# Mutating a minibinder against an HPt domain-containing protein

The target is an HPt domain-containing protein from a Flavobacteriales bacterium.

Target sequence: MPQRHTDLSTLDRLFKGNRAQVVQWVQLYLEEAPGLFQRVEACLAKGDTDGLRAAAHELRPQAHYLGSARMLELLGLIGNCAGRAGASACTVAVGELLELGRRITAELKADVLGG

Starting binder sequence: MTDEEKRRKLRKLMRYFVYYVDGEDDEEALNKAREAAEAMKDDEDEMIRTMAQFVLKMIERKLRKLERERRRR

Co-folded model of the target and the binder:
Amino acid sequence: MPQRHTDLSTLDRLFKGNRAQVVQWVQLYLEEAPGLFQRVEACLAKGDTDGLRAAAHELRPQAHYLGSARMLELLGLIGNCAGRAGASACTVAVGELLELGRRITAELKADVLGG
Amino acid sequence: MTDEEKRRKLRKLMRYFVYYVDGEDDEEALNKAREAAEAMKDDEDEMIRTMAQFVLKMIERKLRKLERERRRR
């Protein structure tokens, strides 16, 4: 079994088992999330501490919907790291977040959209 | 309602959930999000209605939590 990075029980509860609506949510996530991840990456590259914290903040609801404890952990690390030591200190955590985002995307396409 | 209008509303609702999740303490921002969710809670589209009602419930829960915290100092 491939390692699961998501737990969609929050979405299942939200939509009361309506799988078509869960699929619609996932499609919207796949549309919107790349822009947020790109902002995280751009803010790191520019040393934009406030922008990095804002982008990480905007990703936290997605992590909750997706049930990704690791994504939440990384977003917390980025927020603390940027606030304490500035954006450039977050290079490793951002790299791990971006890789996790790619794995979540692949998982959602395979398990929710592909069937 | 058009597909683009539905997607716009869903994007707003996805973003407003951040106010519940991250411990947003700015009541003015929370009230703005509440008003936007309230405007969509009776939307003709079932998915928008469901999400708007969920978001509204969570924002109101957050506002009550902040009120309790102010009273405890």

Every structure and binding effect described here is computed, not measured.

## 1. R7H and M51I

Binder Arg7, in helix 1, forms a salt bridge with target Glu31, while binder Met51, in helix 3, rests against target Phe15 and Trp25. Are R7H and M51I expected to increase affinity?

Prediction: No; a decrease is expected. The mutant has no reliable binding position. Histidine is shorter than arginine and mostly uncharged, and branched isoleucine is less adaptable than methionine, so either could be responsible.

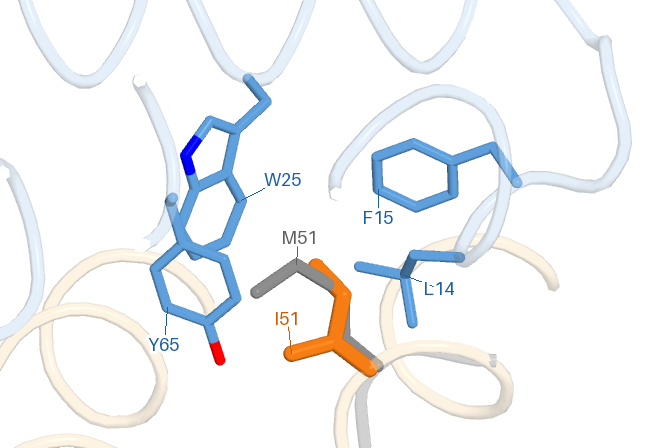
M51I beside target Leu14, Phe15, Trp25 and Tyr65, with the old side chain gray, the new one orange and target residues blue. The close-ups each come from a single predicted structure, whose polar contacts are dashed; a bond that most other predictions lack is treated as absent in the text.

## 2. R7I and E24A

Binder Arg7 pairs with target Glu31; the binder's loop residue Glu24 has no steady partner. What do R7I and E24A do to predicted affinity?

Prediction: They lower it, and the modelled complex is uncertain. Isoleucine cannot form a salt bridge, making R7I the likelier cause.

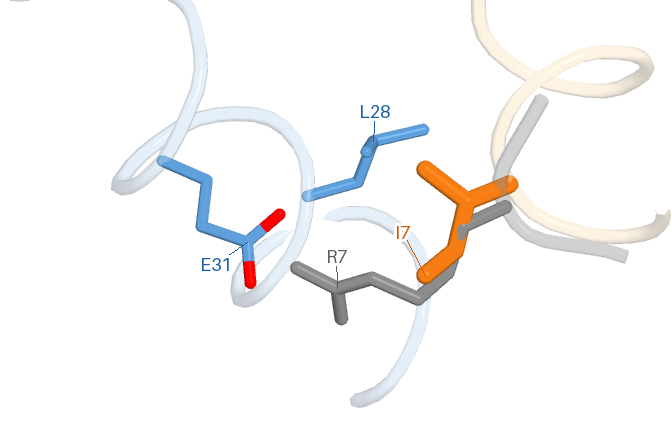
R7I near target Leu28 and Glu31, with the mutant laid onto the earlier design's pose.

## 3. V21N and F54M

Binder Val21, in helix 1, makes no lasting target contact, and binder Phe54, in helix 3, touches target Leu14. Is the V21N/F54M mutant predicted to bind more tightly than the working design?

Prediction: No, about as tightly, so neither mutation is kept. Methionine still meets target Leu14, apparently an adequate hydrophobic substitute, and binder Asn21 finds no partner.

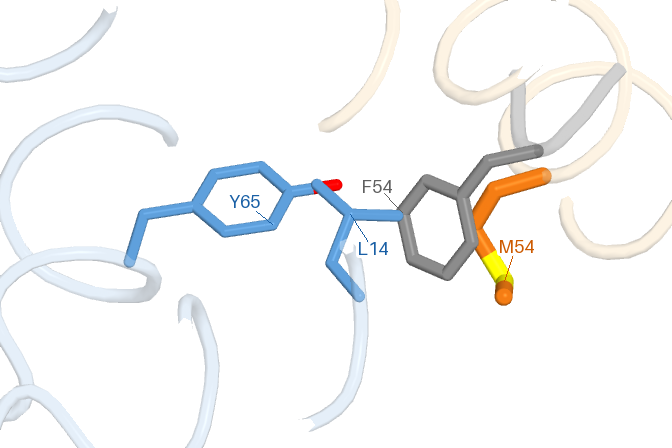
F54M beside target Leu14 and Tyr65.

## 4. R11S, E24S and M47H

Binder Arg11, in helix 1, touches target Leu28 and forms salt bridges with Glu31 and Glu32. Binder Met47, in helix 3, nestles among target Phe15, Gln21, Gln24 and Trp25, while binder Glu24 is unengaged. Are R11S, E24S and M47H expected to increase affinity?

Prediction: No; a decrease is expected. No dependable arrangement emerges. Losing the positive charge could matter, as could placing a polar ring among the target's aromatic residues.

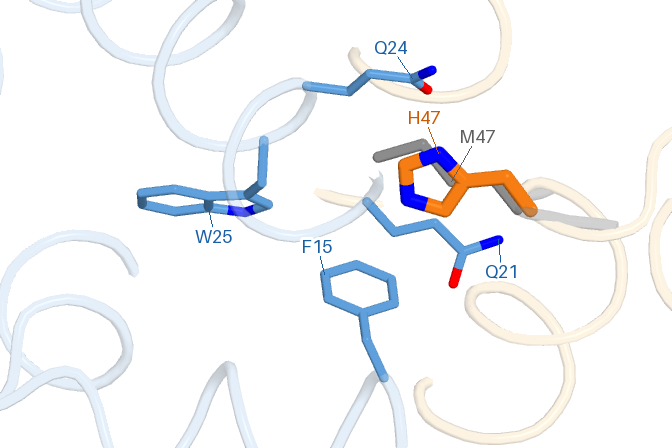
M47H among target Phe15, Gln21, Gln24 and Trp25, with the mutant laid onto the earlier design's pose.

## 5. L10D, R11Y and V21L

Along binder helix 1, Leu10 leans on target Leu28, Arg11 pairs with target Glu31 and Glu32, and Val21 lacks a steady contact. What do L10D, R11Y and V21L do to predicted affinity?

Prediction: They lower it, leaving the binder's placement unresolved. Adding a negative charge and removing a positive one probably suits this acidic patch poorly.

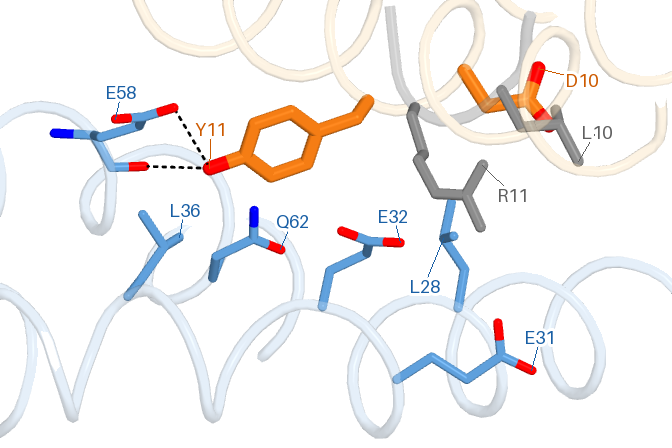
R11Y and L10D near target Leu28, Glu31 and Glu32.

## 6. R11Q, M47E and F54Y

Binder Arg11 bridges to the target's glutamates, binder Met47 lies against target Phe15 and Trp25, and binder Phe54 meets target Leu14. Is the R11Q/M47E/F54Y mutant predicted to bind more tightly than the working design?

Prediction: No, less tightly, and it cannot be placed with confidence. Glutamine gives up the salt bridges, and glutamate would be costly to bury against aromatic rings. Either could mask the tyrosine's effect.

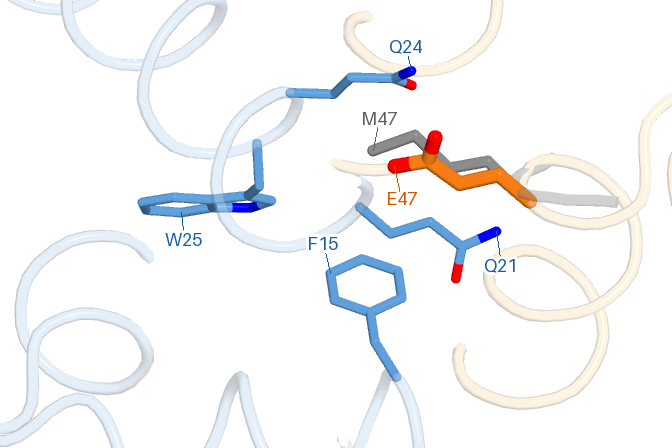
M47E among target Phe15, Gln21, Gln24 and Trp25, with the mutant laid onto the earlier design's pose.

## 7. D3M and F54H

Binder Asp3, early in helix 1, has no steady partner; binder Phe54 touches target Leu14. Are D3M and F54H expected to increase affinity?

Prediction: Yes, a large increase is expected, and this becomes the working design. Binder Met3 reaches target Leu28. Binder His54 retains target Leu14 while touching and hydrogen-bonding to Tyr65. Binder Arg7 also gains a salt bridge to target Glu32. Both the hydrophobic addition and the polar ring may contribute.

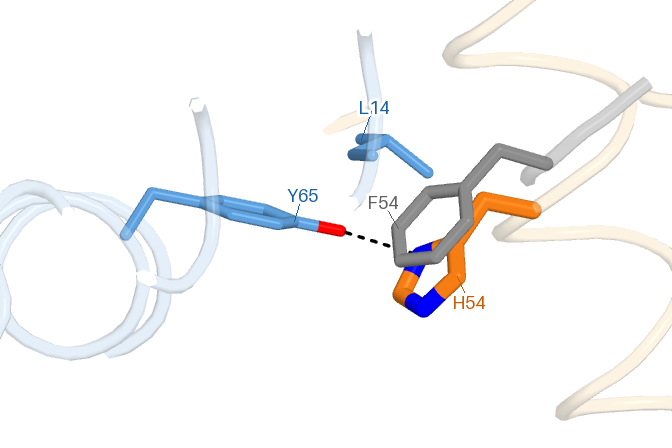
F54H beside target Leu14 and Tyr65.

## 8. M14R and H54D

Binder Met14, in helix 1, now lies against target Pro61 and Tyr65. Binder His54 touches target Leu14 and hydrogen-bonds to Tyr65. What do M14R and H54D do to predicted affinity?

Prediction: They raise it, and both are carried forward. Binder Arg14 runs along target Pro61 and Gln62 and forms a salt bridge with Glu32, which binder Arg7 relinquishes. Binder Asp54 preserves histidine's contacts. Arginine, combining a long aliphatic stem with a charged tip, is the more plausible source of the gain.

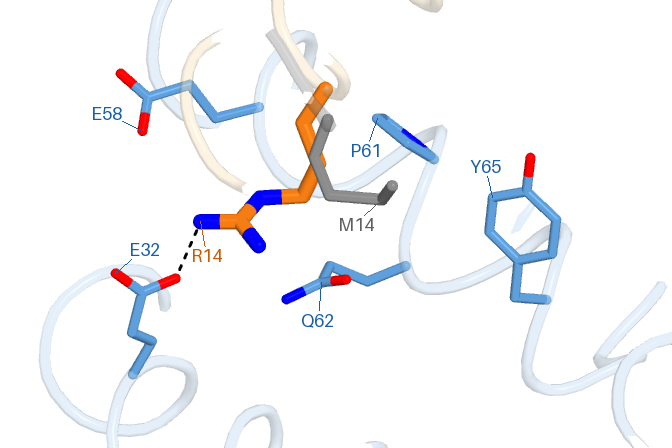
M14R near target Glu32, Pro61, Gln62 and Tyr65.

## 9. V18I, E46Q and M58L

Binder Val18, in helix 1, touches target His57. In binder helix 3, Glu46 hydrogen-bonds to target Asn18 and contacts Gln21, and Met58 meets target His64. Is the V18I/E46Q/M58L mutant predicted to bind more tightly than the working design?

Prediction: No, about as tightly, so it is set aside. Binder Ile18 adds target Pro61, while binder Leu58 loses touch with the target. Binder Gln46 keeps glutamate's contacts, suggesting that they need no charge.

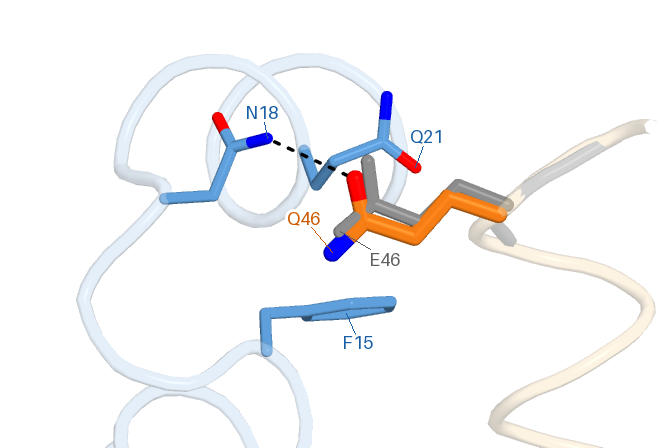
E46Q beside target Phe15, Asn18 and Gln21.

## 10. V18S, T50S and D54Y

Binder Val18 touches target His57, and binder Thr50, in helix 3, rests on target Leu14 and Phe15. Binder Asp54 contacts target Leu14 and hydrogen-bonds to Tyr65. Are V18S, T50S and D54Y expected to increase affinity?

Prediction: Yes, an increase is expected, and this mutant becomes the working design. Binder Tyr54 spans target Thr10, Leu14 and Tyr65 and hydrogen-bonds to His64. Binder Ser50 keeps only target Phe15, and binder Ser18 touches target His57 and Pro61. Binder Val21 gains target His64 and a backbone hydrogen bond with Arg60. Tyrosine's reach probably helps, though the serines may share the credit.

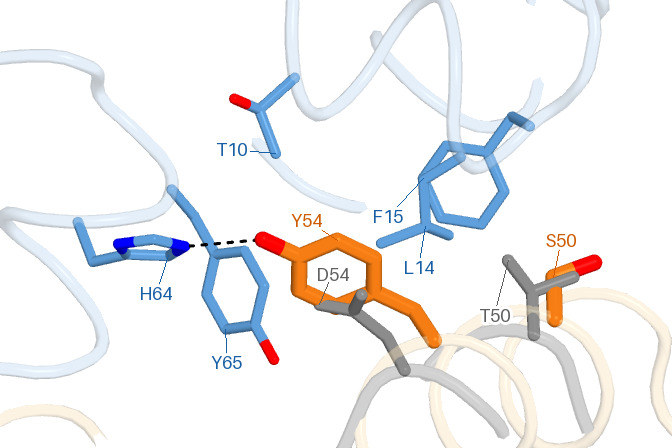
D54Y and T50S near target Thr10, Leu14, Phe15, His64 and Tyr65.

## 11. K6P, R14L and Y54V

Binder Lys6, in helix 1, hydrogen-bonds to target Gln24. Binder Arg14 pairs with target Glu32, and binder Tyr54 reaches across target Leu14 to His64. What do K6P, R14L and Y54V do to predicted affinity?

Prediction: They lower it sharply, with no trustworthy model of the complex. Proline may distort the helix, leucine lacks arginine's charge, and valine lacks tyrosine's length and hydroxyl.

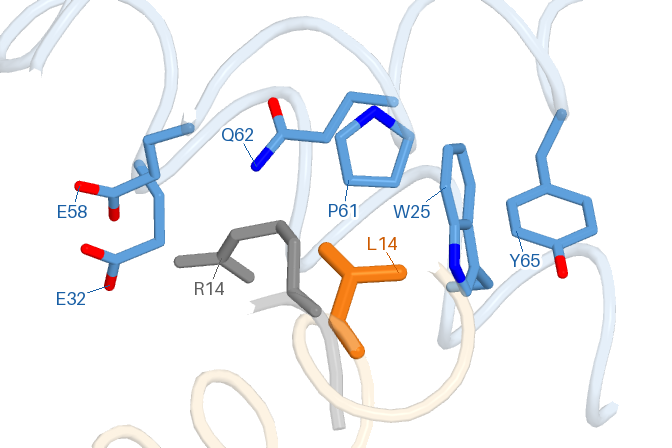
R14L near target Trp25, Glu32, Pro61 and Gln62.

## 12. R7Y, L10F and R14G

Binder Arg7 touches target Leu28 and pairs with Glu31, while binder Leu10 only grazes target Leu28. Binder Arg14 engages target Glu32, Pro61 and Gln62. Is the R7Y/L10F/R14G mutant predicted to bind more tightly than the working design?

Prediction: No, far less tightly. Both new rings meet target Leu28 and Glu32, but binder Gly14 merely brushes target Pro61. Although binder Arg11 picks up target Glu32, the added contacts apparently cannot make up for the lost arginines. Glycine may also loosen the helix.

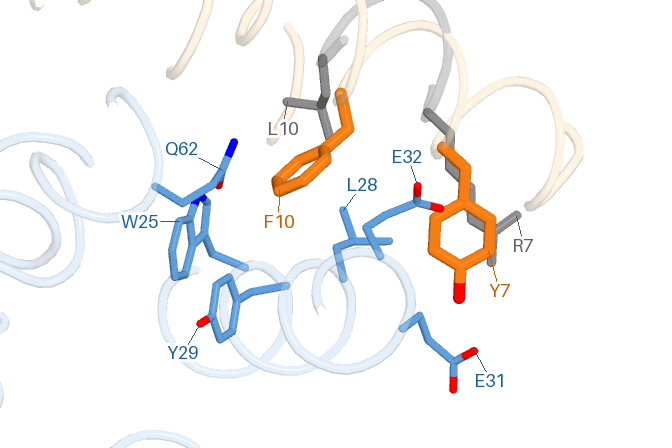
R7Y and L10F near target Trp25, Leu28, Glu31 and Glu32.

## 13. F17L, E27L and Y54D

Binder Phe17, in helix 1, lies against target His64 and Tyr65. Binder Glu27, in helix 2, has no target partner, and binder Tyr54 contacts target Thr10, Leu14, His64 and Tyr65. Are F17L, E27L and Y54D expected to increase affinity?

Prediction: No; a large decrease is expected. Binder Leu17 touches only target Pro61, and binder Leu27 stays unengaged. Binder Asp54 meets target Leu14 and hydrogen-bonds to Tyr65, but misses Thr10 and His64. Binder Val21 loses target Arg60 and His64. Aspartate served earlier, yet seems to cover this surface less well than tyrosine.

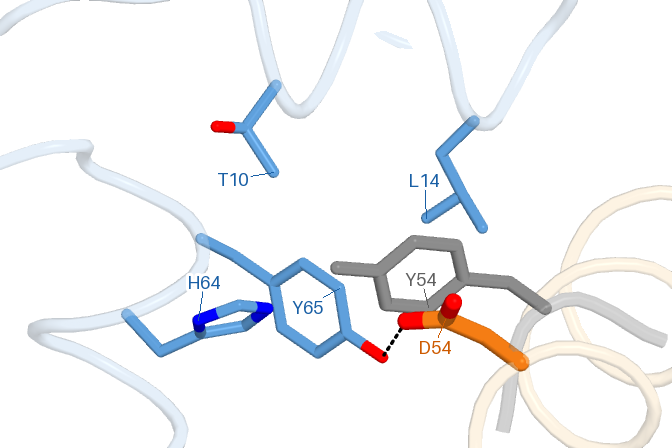
Y54D near target Thr10, Leu14, His64 and Tyr65.

## 14. R14H and Y54V

Binder Arg14 forms a salt bridge with target Glu32, and binder Tyr54 hydrogen-bonds to target His64 from beside Leu14. What do R14H and Y54V do to predicted affinity?

Prediction: They lower it greatly. Binder His14 touches target Gln62 and Tyr65 without a salt bridge, and binder Val54 retains only target Leu14. Binder Val21 again loses target His64. Both replacements are probably too short to serve the original partners.

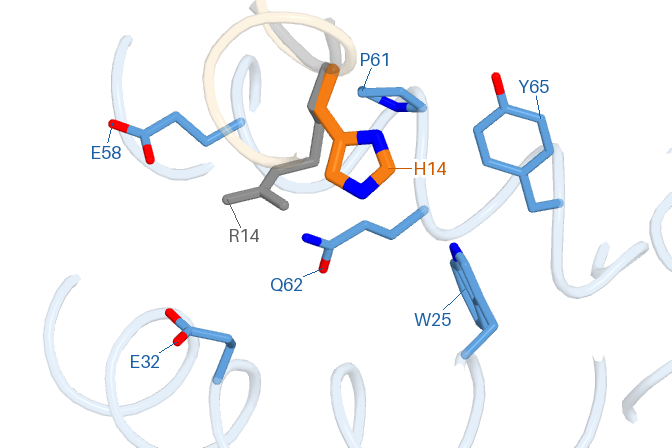
R14H near target Glu32, Pro61, Gln62 and Tyr65.

## 15. K6Y and S50E

Binder Lys6 hydrogen-bonds to target Gln24, and binder Ser50 sits against target Phe15. Is the K6Y/S50E mutant predicted to bind more tightly than the working design?

Prediction: No, much less tightly. Binder Tyr6 keeps the hydrogen bond and adds target Leu28, while binder Glu50 gains a salt bridge to target Lys16. Those contacts do not explain the decline. However, binder Glu46 loses target Asn18 and binder Met47 loses target Gln21, so the larger side chains may displace helix 3.

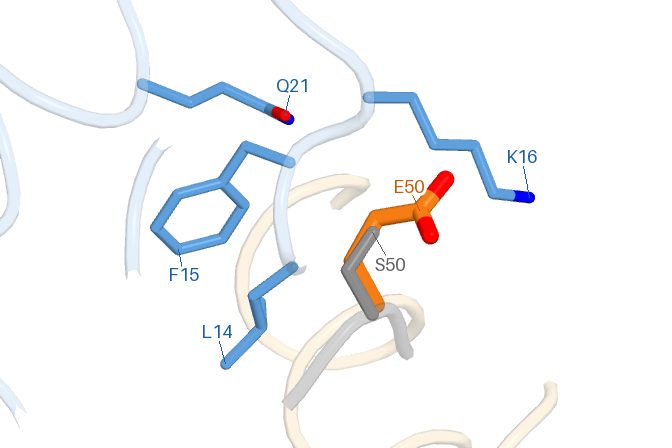
S50E near target Leu14, Phe15, Lys16 and Gln21.

## 16. M47F, M51S and Y54N

Binder Met47 contacts target Phe15, Gln21, Gln24, Trp25 and Leu28. Binder Met51 touches target Leu14, Phe15, Trp25 and Tyr65, and binder Tyr54 extends the patch to target Thr10 and His64. Are M47F, M51S and Y54N expected to increase affinity?

Prediction: No; a large decrease is expected, and the binding position becomes uncertain. Rigid phenylalanine may not fit where methionine bends, while serine and asparagine probably leave hydrophobic surface uncovered.

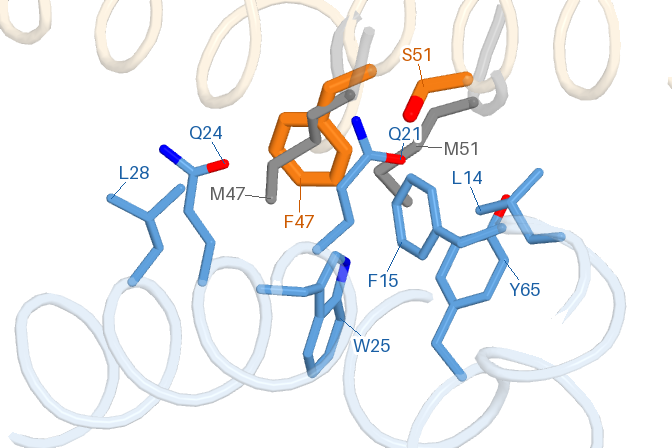
M47F and M51S among target Leu14, Phe15, Gln21, Trp25 and Tyr65.

## 17. F17L, A36G and R61I

Binder Phe17 rests against target His64 and Tyr65. Binder Ala36, in helix 2, and Arg61, in helix 3, have no steady target contacts. What do F17L, A36G and R61I do to predicted affinity?

Prediction: They raise it, and all three join the working design. Binder Leu17 keeps both partners and adds target Pro61, which binder Ser18 gives up along with His57. Leucine may fit better here with binder Tyr54 present, unlike in mutant 13. Binder Gly36 and Ile61 remain unengaged, though indirect effects are possible.

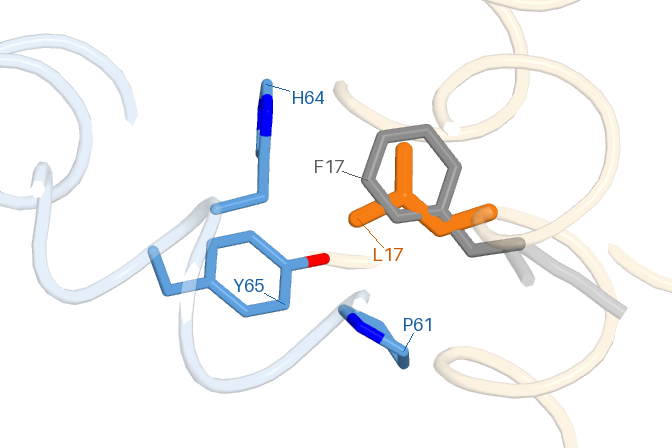
F17L beside target Pro61, His64 and Tyr65.

## 18. L30I and Y54H

Binder Leu30, in helix 2, has no steady target contact. Binder Tyr54 touches target Thr10, Leu14 and Tyr65 and hydrogen-bonds to His64. Is the L30I/Y54H mutant predicted to bind more tightly than the working design?

Prediction: No, far less tightly. Binder His54 retains target Leu14 and hydrogen-bonds to Tyr65, but reaches neither Thr10 nor His64. Histidine featured in an earlier gain over phenylalanine, yet appears to fall short of tyrosine. Binder Ile30 still has no target partner, but could affect the fold.

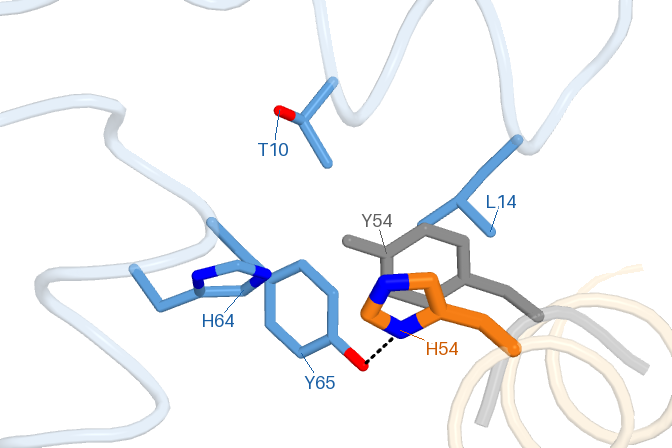
Y54H near target Thr10, Leu14, His64 and Tyr65.

## What the predictions favor

The best design is mutant 17, which carries D3M, M14R, F17L, V18S, A36G, T50S, F54Y and R61I. Its modelled interface is confident, and it is predicted to bind far more tightly than the starting design.

Final binder sequence: MTMEEKRRKLRKLRRYLSYYVDGEDDEEALNKAREGAEAMKDDEDEMIRSMAQYVLKMIEIKLRKLERERRRR

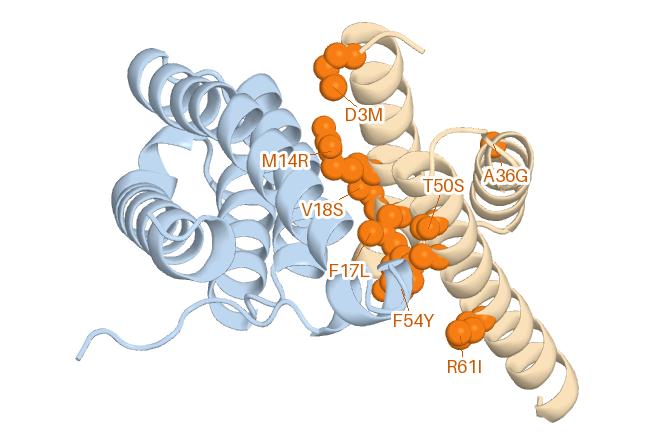
The final complex, with the target pale blue, the binder pale orange and side chains that differ from the start as orange spheres.

Mutations always came in groups, so individual preferences are inferences. On binder helix 3, the predictions favor flexible, hydrophobic Met47 and Met51 against target Phe15 and Trp25. They also favor a small residue at binder position 50, and tyrosine at 54 to cover target Thr10, Leu14 and Tyr65 while hydrogen-bonding to His64. Glutamate or glutamine at binder position 46 can hydrogen-bond to target Asn18.

On binder helix 1, they favor long, positive side chains, Arg7 and Arg14, facing target Glu31 and Glu32. Binder Leu17 supplies hydrophobic contact with target Pro61, His64 and Tyr65. At the edges, binder Lys6 hydrogen-bonds to target Gln24, and binder Val21 and Asp22 engage target Arg60.

The predictions argue against removing helix 1's arginines (including Arg11, although it lacks a steady final contact), adding negative charge near the target's glutamates, or placing proline in that helix. They likewise disfavor replacing binder Met47 or Met51, shortening binder Tyr54, and pursuing a new salt bridge at the expense of established contacts.